# Walking Through a Designed Binder for a Type IV Pilus PilZ Protein

The target is the type IV pilus assembly protein PilZ from Thermovibrio; the stretch used here may be a single domain of it. The binder is a 65-residue miniprotein.

Target sequence: MSVLDRVLNWLRELKEKEAPVEVISFYNELPVRCKVRVLDLDREFVQWESNPKLLLAVEDCGRLYVKFNDPAYGQERILGADVTYRGSSMVETTVPKPYEDPSFRRETLRVTVSPTLPVKVTFEEPDPPKQELQVRDLSEGGIGVIGPKELFKLGDRLKFTLELPFGSFSGEAEVVSVEPFGDKMKYGLKFTQLPRNARSLLNRYVMARQREILDKIRMIAE

Starting binder sequence: MVLTEEEIDFLFSLAVHFPYAYVPGFGINEKNYKRAESLYKKLKEGELDEEEQELYDFYGYYFDE

Folding the sequences together gives this model.
Amino acid sequence: MSVLDRVLNWLRELKEKEAPVEVISFYNELPVRCKVRVLDLDREFVQWESNPKLLLAVEDCGRLYVKFNDPAYGQERILGADVTYRGSSMVETTVPKPYEDPSFRRETLRVTVSPTLPVKVTFEEPDPPKQELQVRDLSEGGIGVIGPKELFKLGDRLKFTLELPFGSFSGEAEVVSVEPFGDKMKYGLKFTQLPRNARSLLNRYVMARQREILDKIRMIAE
Amino acid sequence: MVLTEEEIDFLFSLAVHFPYAYVPGFGINEKNYKRAESLYKKLKEGELDEEEQELYDFYGYYFDE
């Protein structure tokens, strides 16, 4: 009996018993847990009970995950499913399969900048300050900035000052990615030298953004 | 102020990972989880400064449920 057959048997049993199961998805990189019932299934698709919290997450993430106590292994497995339809009456996915890359989240966590928690960056070298340089995201290990084409190239070493709501610091970074972003470019910068207090300021910003996201999730669930 | 600066720094550094405690592959080790819970209980017992209030509000999403 294949893993697929065991998963289908398990989901069919959940449907017949009308037993809710915990599903996990993500909203703005934060995990969201919901208990939902299986409404219907076949060998290709599963229809899950919908609710506003689940819809918020799957609209952003496009996948959901479920824990499966596989009788063939005697331990819990993580299965992932791609969302194929989402609505107020149900969410439809592919049949969940073993999720093979649980380590994709081992990098430092990144958040996008919001208007309520503004971030400003200025560069000392090699270029004068730019009016249109926008910080798009940041993490403990780096920042993403939006700027004109040909501003920076891979391997450039930059001195910068970062102004956060909670304080500012100066440091050094290396350009590690350059990607199109509309008619501009997104430059990925990796911090190479930071003062002692920079890590706590960066983590405080990430935490504050996560709190804004949690507040949004909480408002939807109420 | 109820916590030491080291304890405040610990909670800030852990906070960015705490939403992932129940996600496989991201889990927080048991020692750090229990320390965070203990420090959160201390925050409930006193008058908090601005940083401590921020930590109290954040960890409350997880420990007050």

## The site

The site centres on a target helix running from Ser200 to Arg218. It offers greasy side chains (Val206, Met207, Leu214) interspersed with positively charged ones (Arg204, Arg211, Arg218). Beside it lie strand residues Leu30, Pro31, Arg33, Lys67 and Ile78, and a stretch that includes Phe104 and Leu109.

The starting binder meets this surface with its first helix, the loop that follows, and its third helix. In helix 1, Phe12, Ala15 and Val16 lie along the target helix. Tyr20, Tyr22, Val23 and Pro24 reach the strands. In helix 3, Glu54, Asp57, Phe58 and Tyr61 return to the target helix.

All structures and binding effects described here are computed by a prediction model; none has been measured in a laboratory. Each variant carries one edit and is compared with the parent, the best design so far.

## Pro24→Val

Pro24 sits in the binder's loop, against the target's Lys67 and Ile78. The edit swaps one greasy residue for another of different shape.

The variant is predicted to weaken binding, so the parent stays. Val24 leaves Lys67 and Ile78 and touches Phe104 instead. Nearby, the Tyr20 side chain loses its hydrogen bond to the backbone of Glu29. Since valine is also greasy, the likelier problem is shape rather than polarity.

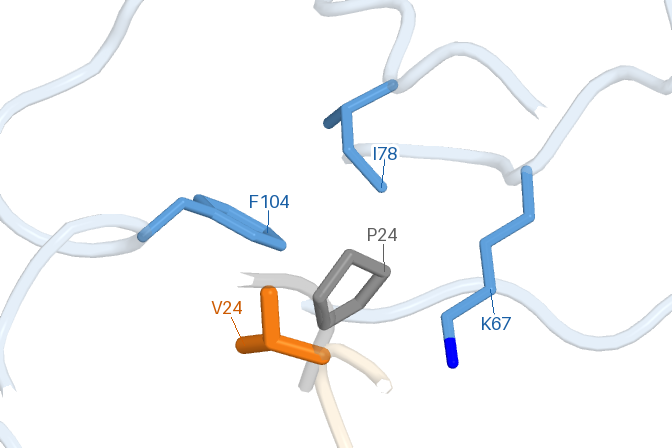
Close-up of Pro24→Val with target residues Lys67, Ile78 and Phe104; the old side chain is gray, the new one orange and the target's residues blue. In every panel, a dashed line is a polar contact in that particular model; the text follows the consensus of the predictions, so the two can differ.

## Phe26→Trp

Phe26, further along the loop, rests against the target's Arg105. Tryptophan keeps an aromatic ring but is larger.

This edit is expected to hurt, and the parent is unchanged. The model does not settle on a reliable placement for the variant, so there are no new contacts to read. Trp26 may simply be too big for the space.

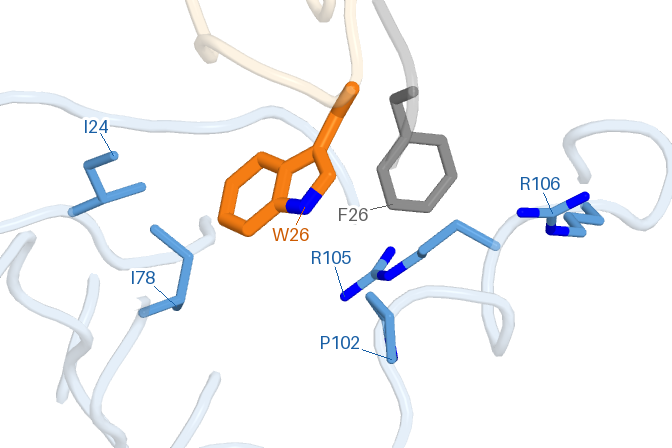
Close-up of Phe26→Trp, laid onto the earlier design's pose, with target residues Ile24, Ile78, Pro102, Arg105 and Arg106.

## Phe26→Pro

The same loop position, still Phe26 in the parent and still against Arg105, now receives proline, which is smaller and has no aromatic ring.

By the model, the variant is less likely to bind; Phe26 remains. Again the predicted pose is too uncertain to interpret. One plausible reason is the loss of the broad aromatic face that lay against Arg105.

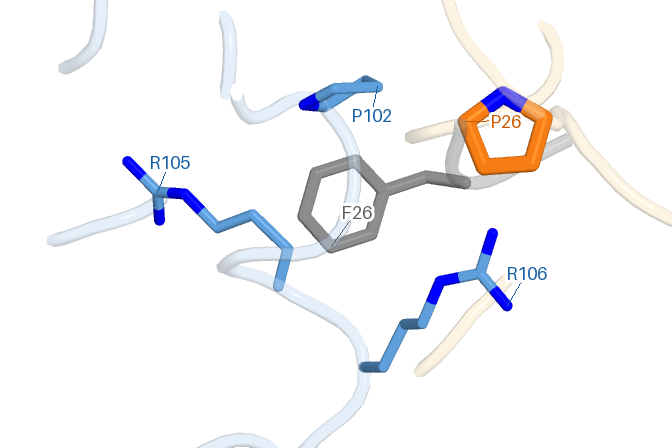
Close-up of Phe26→Pro, laid onto the earlier design's pose, with target residues Pro102, Arg105 and Arg106.

## Tyr20→Ser

Tyr20 lies near the end of helix 1. Its side chain hydrogen-bonds to the backbone of the target's Glu29, while its ring packs against Pro31 and Leu109. Serine keeps a hydroxyl but loses the ring.

The result is expected to be a weaker binder, and the edit is dropped. No trustworthy pose emerges. Serine is probably too small to replace the tyrosine's contact with Pro31 and Leu109.

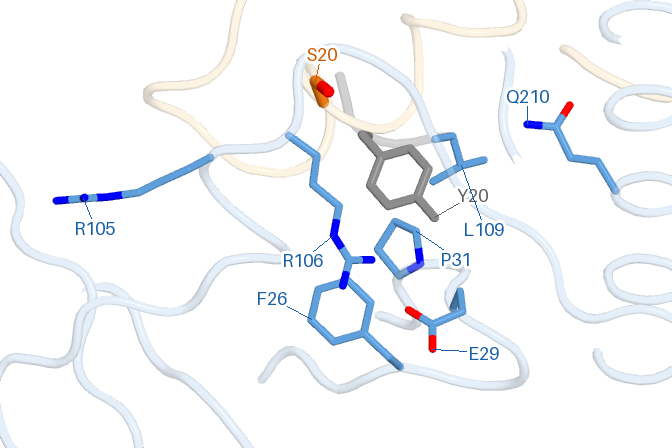
Close-up of Tyr20→Ser with target residues Glu29, Pro31, Leu109 and Gln210 among those drawn.

## Phe58→Met

Phe58, in helix 3, packs against Met207, Arg211 and Leu214 on the target helix. Methionine is also greasy, but flexible and not aromatic.

Binding is predicted to weaken, so Phe58 is kept. The variant's placement is uncertain. The flat ring may cover this mix of greasy and charged neighbours better than a slim chain does.

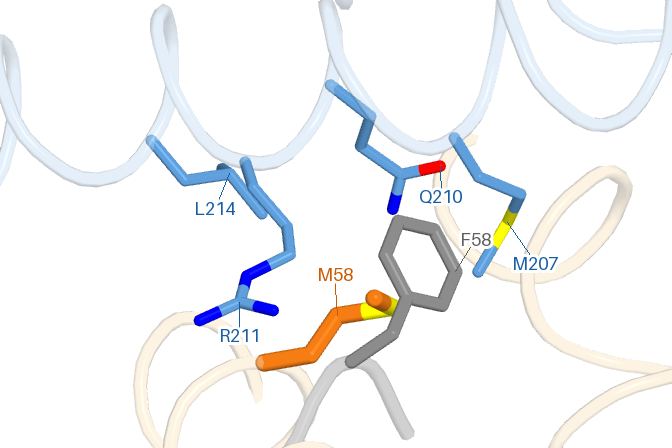
Close-up of Phe58→Met with target residues Met207, Gln210, Arg211 and Leu214.

## Val16→Pro

Val16, in helix 1, packs against Asn203, Val206 and Met207, and its backbone hydrogen-bonds to Gln210. Proline is greasy too, but its side chain is tied back into the backbone.

This variant is predicted to strengthen binding and becomes the new parent. Pro16 keeps Val206 and the backbone bond to Gln210, and exchanges Asn203 and Met207 for Leu109. Elsewhere, Glu50 forms a salt bridge with Arg204, and the Tyr22 side chain bonds to the backbone of Val32, while Tyr62 loses Leu214. The added Glu50 charge pairing may contribute, though the contacts do not prove it.

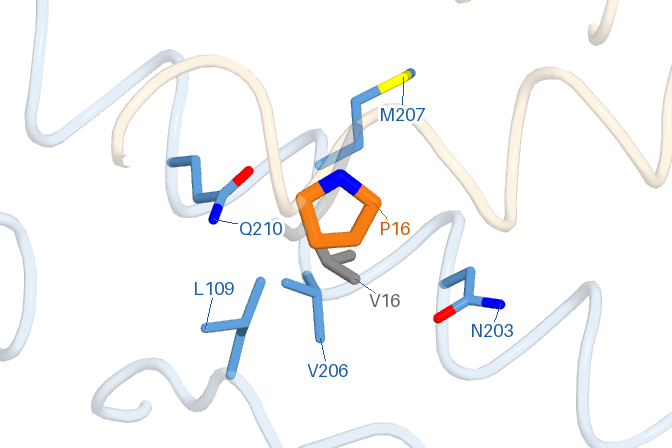
Close-up of Val16→Pro with target residues Leu109, Asn203, Val206, Met207 and Gln210.

## Ser13→Ala

Ser13 sits in helix 1, only grazing the target's Asn203. Alanine removes its hydroxyl and changes little else.

The variant is expected to bind less well, and the Pro16 parent stands. Ala13 grazes Asn203 just as before. Further away, the Glu50 salt bridge with Arg204 disappears, while Glu54 gains contact with Met207 and Tyr61 with Asp215. The contacts at position 13 itself do not explain the drop.

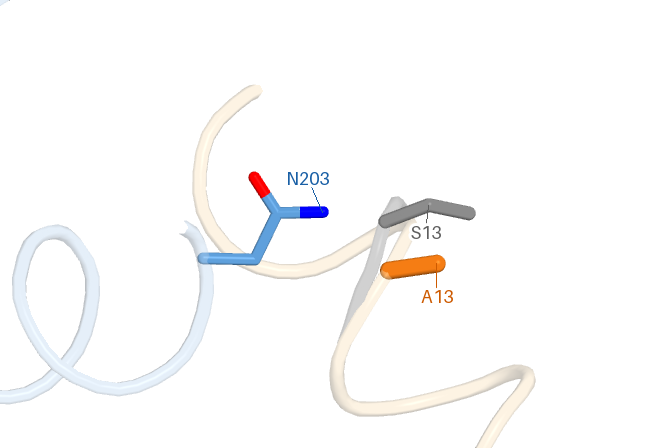
Close-up of Ser13→Ala with target residue Asn203.

## Pro19→Gln

Pro19, toward the end of helix 1, packs against the target's Leu30 and Gln210. Glutamine brings a longer, polar side chain.

The model expects this edit to hurt badly, so Pro19 stays. It gives no dependable pose. A polar chain is probably a poor partner for Leu30.

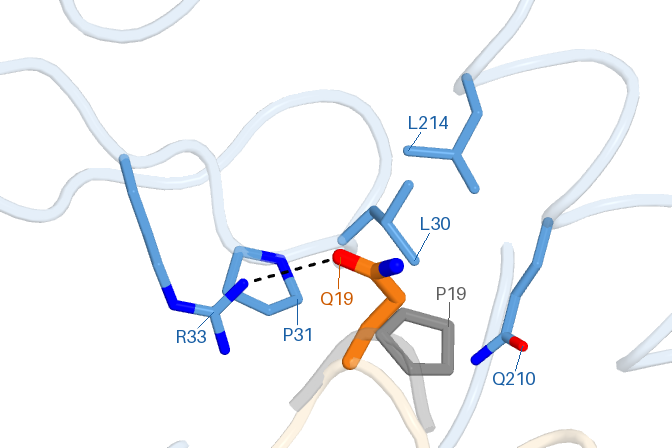
Close-up of Pro19→Gln with target residues Leu30, Pro31, Arg33, Gln210 and Leu214.

## Phe26→Asp

In the current parent, Phe26 touches more of the target than it did at the start: Phe104, Arg105, Arg106 and Leu109. Aspartate is small and negatively charged, which might appeal to the two arginines.

The variant is predicted to be a far weaker binder, and Phe26 is retained. Its pose cannot be relied on. Any attraction to the arginines apparently does not make up for losing a greasy ring beside Phe104 and Leu109.

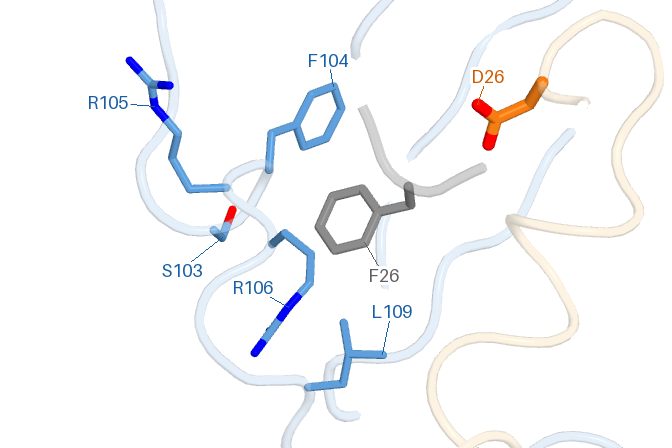
Close-up of Phe26→Asp, laid onto the earlier design's pose, with target residues Ser103, Phe104, Arg105, Arg106 and Leu109.

## Pro19→Leu

Here Pro19, against Leu30 and Gln210, gives way to leucine, which is greasy but bulkier and more flexible.

Much weaker binding is predicted, and the parent does not change. The model finds no clear placement for this variant either. Greasiness alone therefore seems insufficient at position 19; proline's compact shape may matter as well.

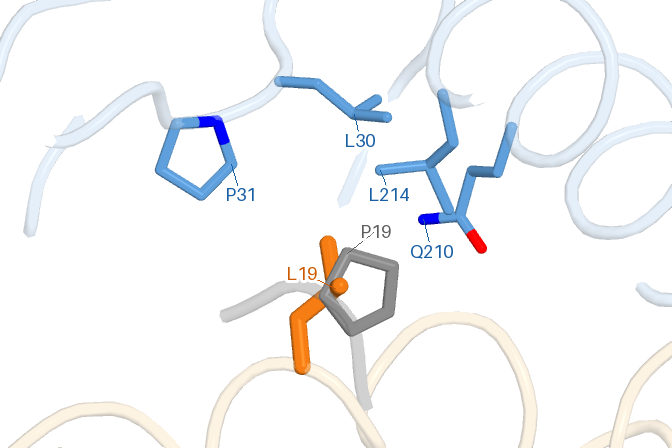
Close-up of Pro19→Leu, laid onto the earlier design's pose, with target residues Leu30, Pro31, Gln210 and Leu214.

## Pro19→Arg

A third replacement for Pro19 puts a long, positively charged side chain where proline met Leu30 and Gln210. The target's Glu29 is close by.

By the model, the variant is far less likely to bind, so it is set aside. Arg19 does form a salt bridge with Glu29 and packs against Leu109, but the whole binder shifts. Pro16 loses its backbone bond to Gln210, and the Tyr20 side chain loses its bond to the backbone of Glu29. One new charge pair probably does not repay those losses.

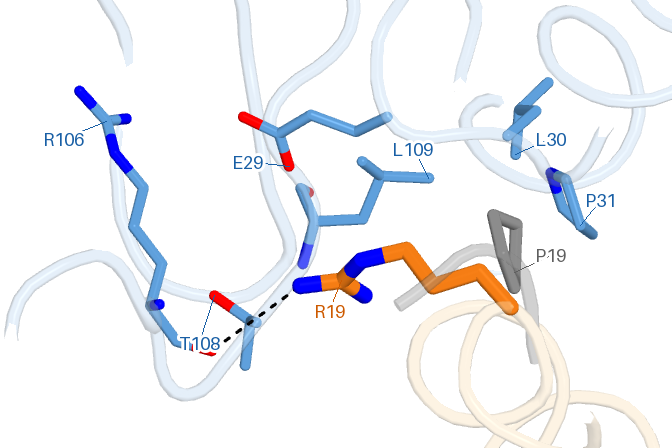
Close-up of Pro19→Arg, with the old binder laid onto the new pose, showing target residues Glu29, Leu30, Pro31 and Leu109 among those drawn.

## Pro24→Gln

Back in the loop, Pro24 still packs against Lys67 and Ile78. Glutamine is longer and polar.

This edit is expected to hurt a great deal, and Pro24 remains. No firm pose is predicted. A polar side chain likely suits Ile78 less well than proline does.

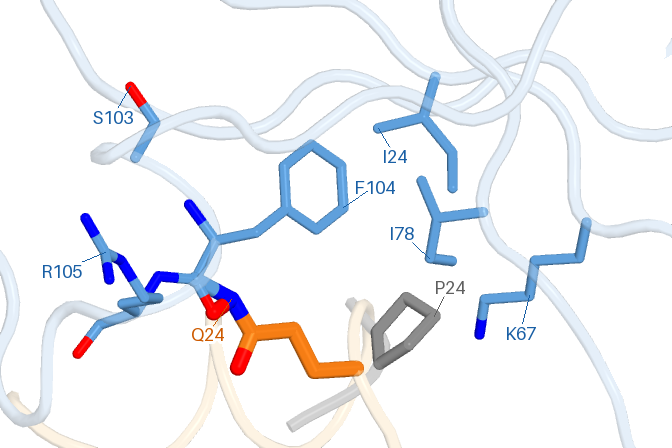
Close-up of Pro24→Gln with target residues Ile24, Lys67, Ile78 and Phe104 among those drawn.

## Tyr22→Asp

Tyr22 is a busy loop residue. It packs against the target's Ile24, Pro31 and Arg33, its side chain bonds to the backbones of Pro31 and Val32, and its own backbone bonds to Lys67. Aspartate is much smaller and negatively charged.

The variant is predicted to bind more strongly and becomes the parent. Asp22 keeps only Arg33 and the backbone bond to Lys67. Fewer contacts accompany a better prediction, perhaps because a negative charge suits the positive Arg33.

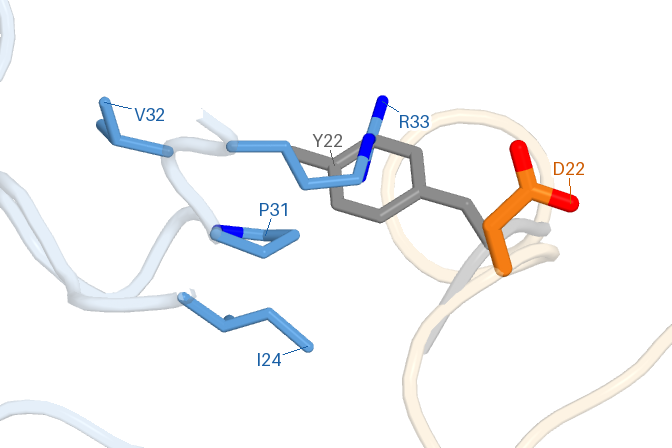
Close-up of Tyr22→Asp with target residues Ile24, Pro31, Val32 and Arg33.

## Tyr61→Lys

Tyr61, near the end of helix 3, packs against the target's Arg218. Lysine exchanges the ring for a flexible, positively charged chain.

A large loss of binding is predicted, so Tyr61 stays. Lys61 makes no lasting contact with the target. Farther off, Tyr20 loses its bond to the backbone of Glu29, and Leu55 loses Met207. Repulsion between two positive charges, Lys61 and Arg218, is a reasonable suspect.

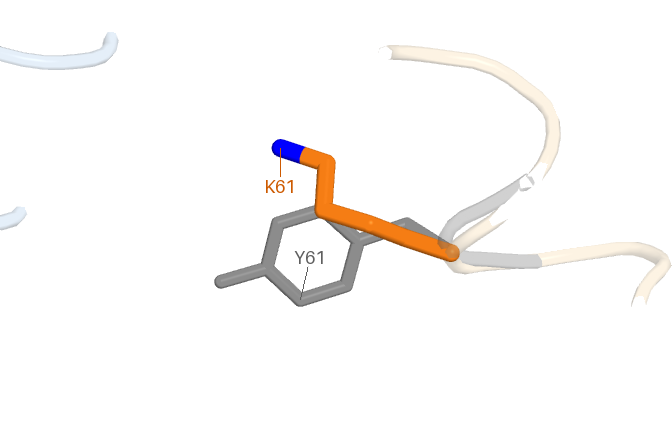
Close-up of Tyr61→Lys, with the old binder laid onto the new pose; no target residue is close enough to be drawn.

## Tyr20→Ile

Tyr20 still bonds through its side chain to the backbone of Glu29 and packs against Pro31 and Leu109. Isoleucine is greasy, but has neither ring nor hydroxyl.

The variant is expected to be a much weaker binder and is not carried forward. Its pose is unclear. Isoleucine cannot make the side-chain hydrogen bond, which may be part of the cost.

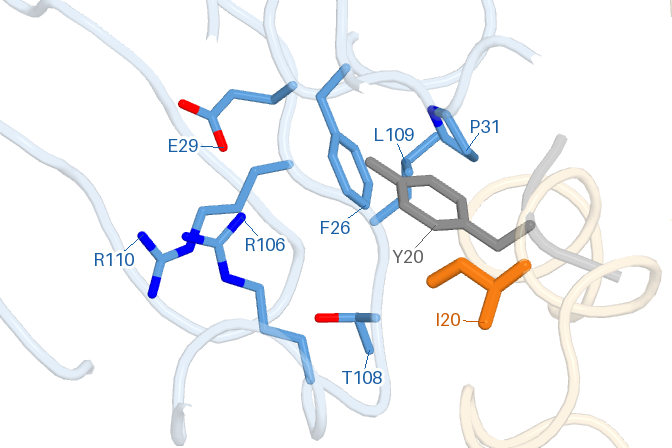
Close-up of Tyr20→Ile with target residues Glu29, Pro31, Leu109 and Arg110 among those drawn.

## Tyr61→Leu

Position 61, where Tyr61 packs against Arg218, now receives leucine: greasy, uncharged and smaller than tyrosine.

This edit is expected to help, and the variant becomes the parent. Leu61 makes only light contact with Arg211, Leu214 and Arg218, and Asp57 even loses its salt bridge with Arg211. The contacts do not account for the gain. Leucine does at least avoid placing a positive charge beside the arginines.

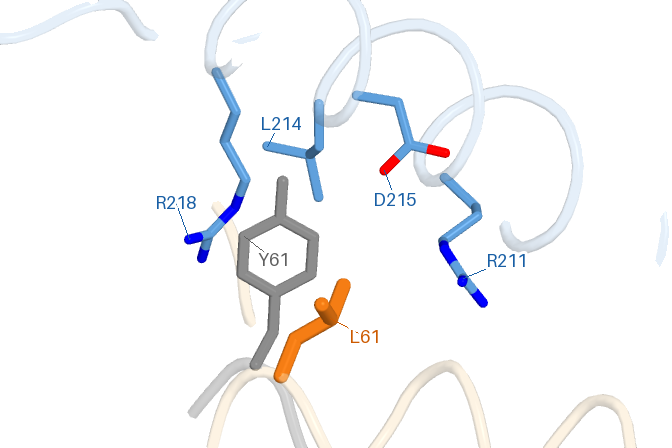
Close-up of Tyr61→Leu with target residues Arg211, Leu214, Asp215 and Arg218.

## Ser13→Gly

Ser13, still just grazing Asn203, is cut back to glycine, which has no side chain beyond a hydrogen.

Binding is predicted to weaken sharply; the parent holds. Gly13 grazes Asn203 as serine did, but His17 loses Leu109, Val23 loses Phe104, and the Tyr20 side chain loses its bond to the backbone of Glu29. Why so small a local change should matter this much is not evident from the contacts.

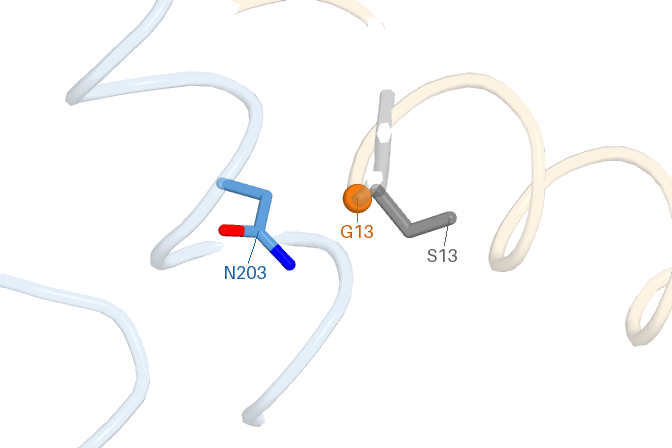
Close-up of Ser13→Gly with target residue Asn203.

## Leu55→Lys

Leu55, in helix 3, packs against the target's Met207. Lysine replaces a greasy side chain with a long, charged one.

The model predicts a much weaker binder, and Leu55 is kept. Lys55 hydrogen-bonds to Asn203, but contacts in helix 1 fall away: Asp9 with Ser200, Phe12 with Arg204, and Ala15 with Met207. A charged chain is probably a poor match for greasy Met207.

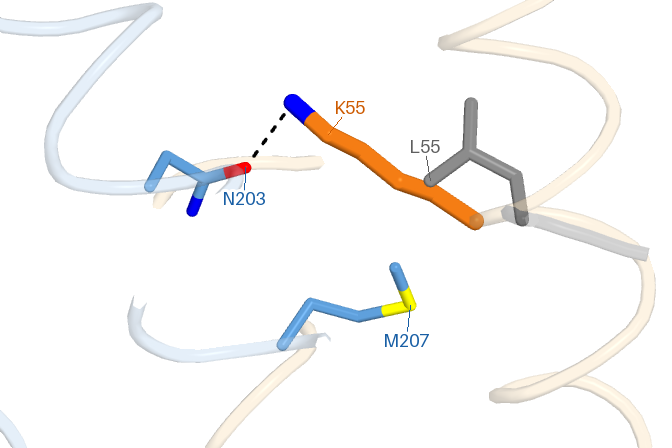
Close-up of Leu55→Lys with target residues Asn203 and Met207.

## The best design

The overall best is the parent that carries Val16→Pro, Tyr22→Asp and Tyr61→Leu. It is predicted to bind far more strongly than the starting design, and its modelled pose is confident.

Final binder sequence: MVLTEEEIDFLFSLAPHFPYADVPGFGINEKNYKRAESLYKKLKEGELDEEEQELYDFYGLYFDE

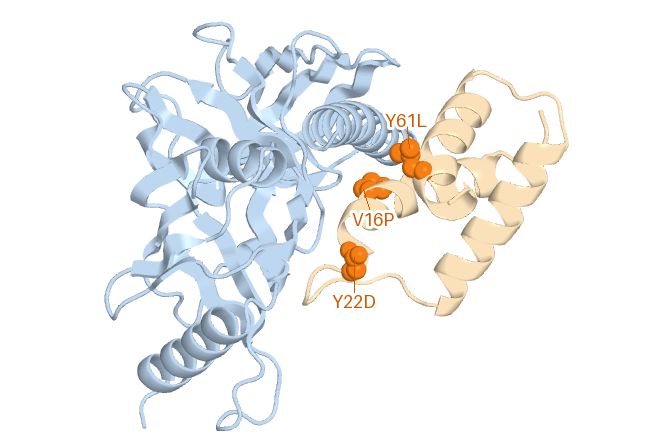
The whole final complex, with the target pale blue, the binder pale orange, and the side chains that differ from the start shown as orange spheres.

## What this target wants from a binder

The predictions favor a compact, greasy core along the target helix. Phe12, Ala15, Leu55 and Phe58 all meet Met207. At 55 a lysine is disfavored, and at 58 even methionine falls short of phenylalanine. Phe12 and Ala15 were never varied, so their importance is inferred from contacts alone.

Two prolines look hard to replace. Position 19, against Leu30 and Gln210, does worse with glutamine, leucine or arginine; position 24, against Ile24, Lys67 and Ile78, does worse with valine or glutamine. Proline is also favored at 16, where it replaced valine.

Aromatic residues are favored at 20 and 26. Tyr20 offers both a ring for Pro31 and Leu109 and a side-chain bond to the backbone of Glu29; serine and isoleucine each lack part of that. Phe26 outperforms tryptophan, proline and aspartate beside Phe104 and Leu109.

Charge should complement the target's arginines. Asp22 pairs with Arg33, and Glu50, Glu51 and Glu54 pair with Arg204, although those glutamates were never tested by an edit. Near Arg218, leucine is favored at 61 and lysine strongly disfavored.

Finally, the predictions advise keeping Ser13, for reasons the contacts leave open. They also caution against counting contacts: Asp22 and Leu61 touch less than the tyrosines they replaced, yet both are predicted to improve binding.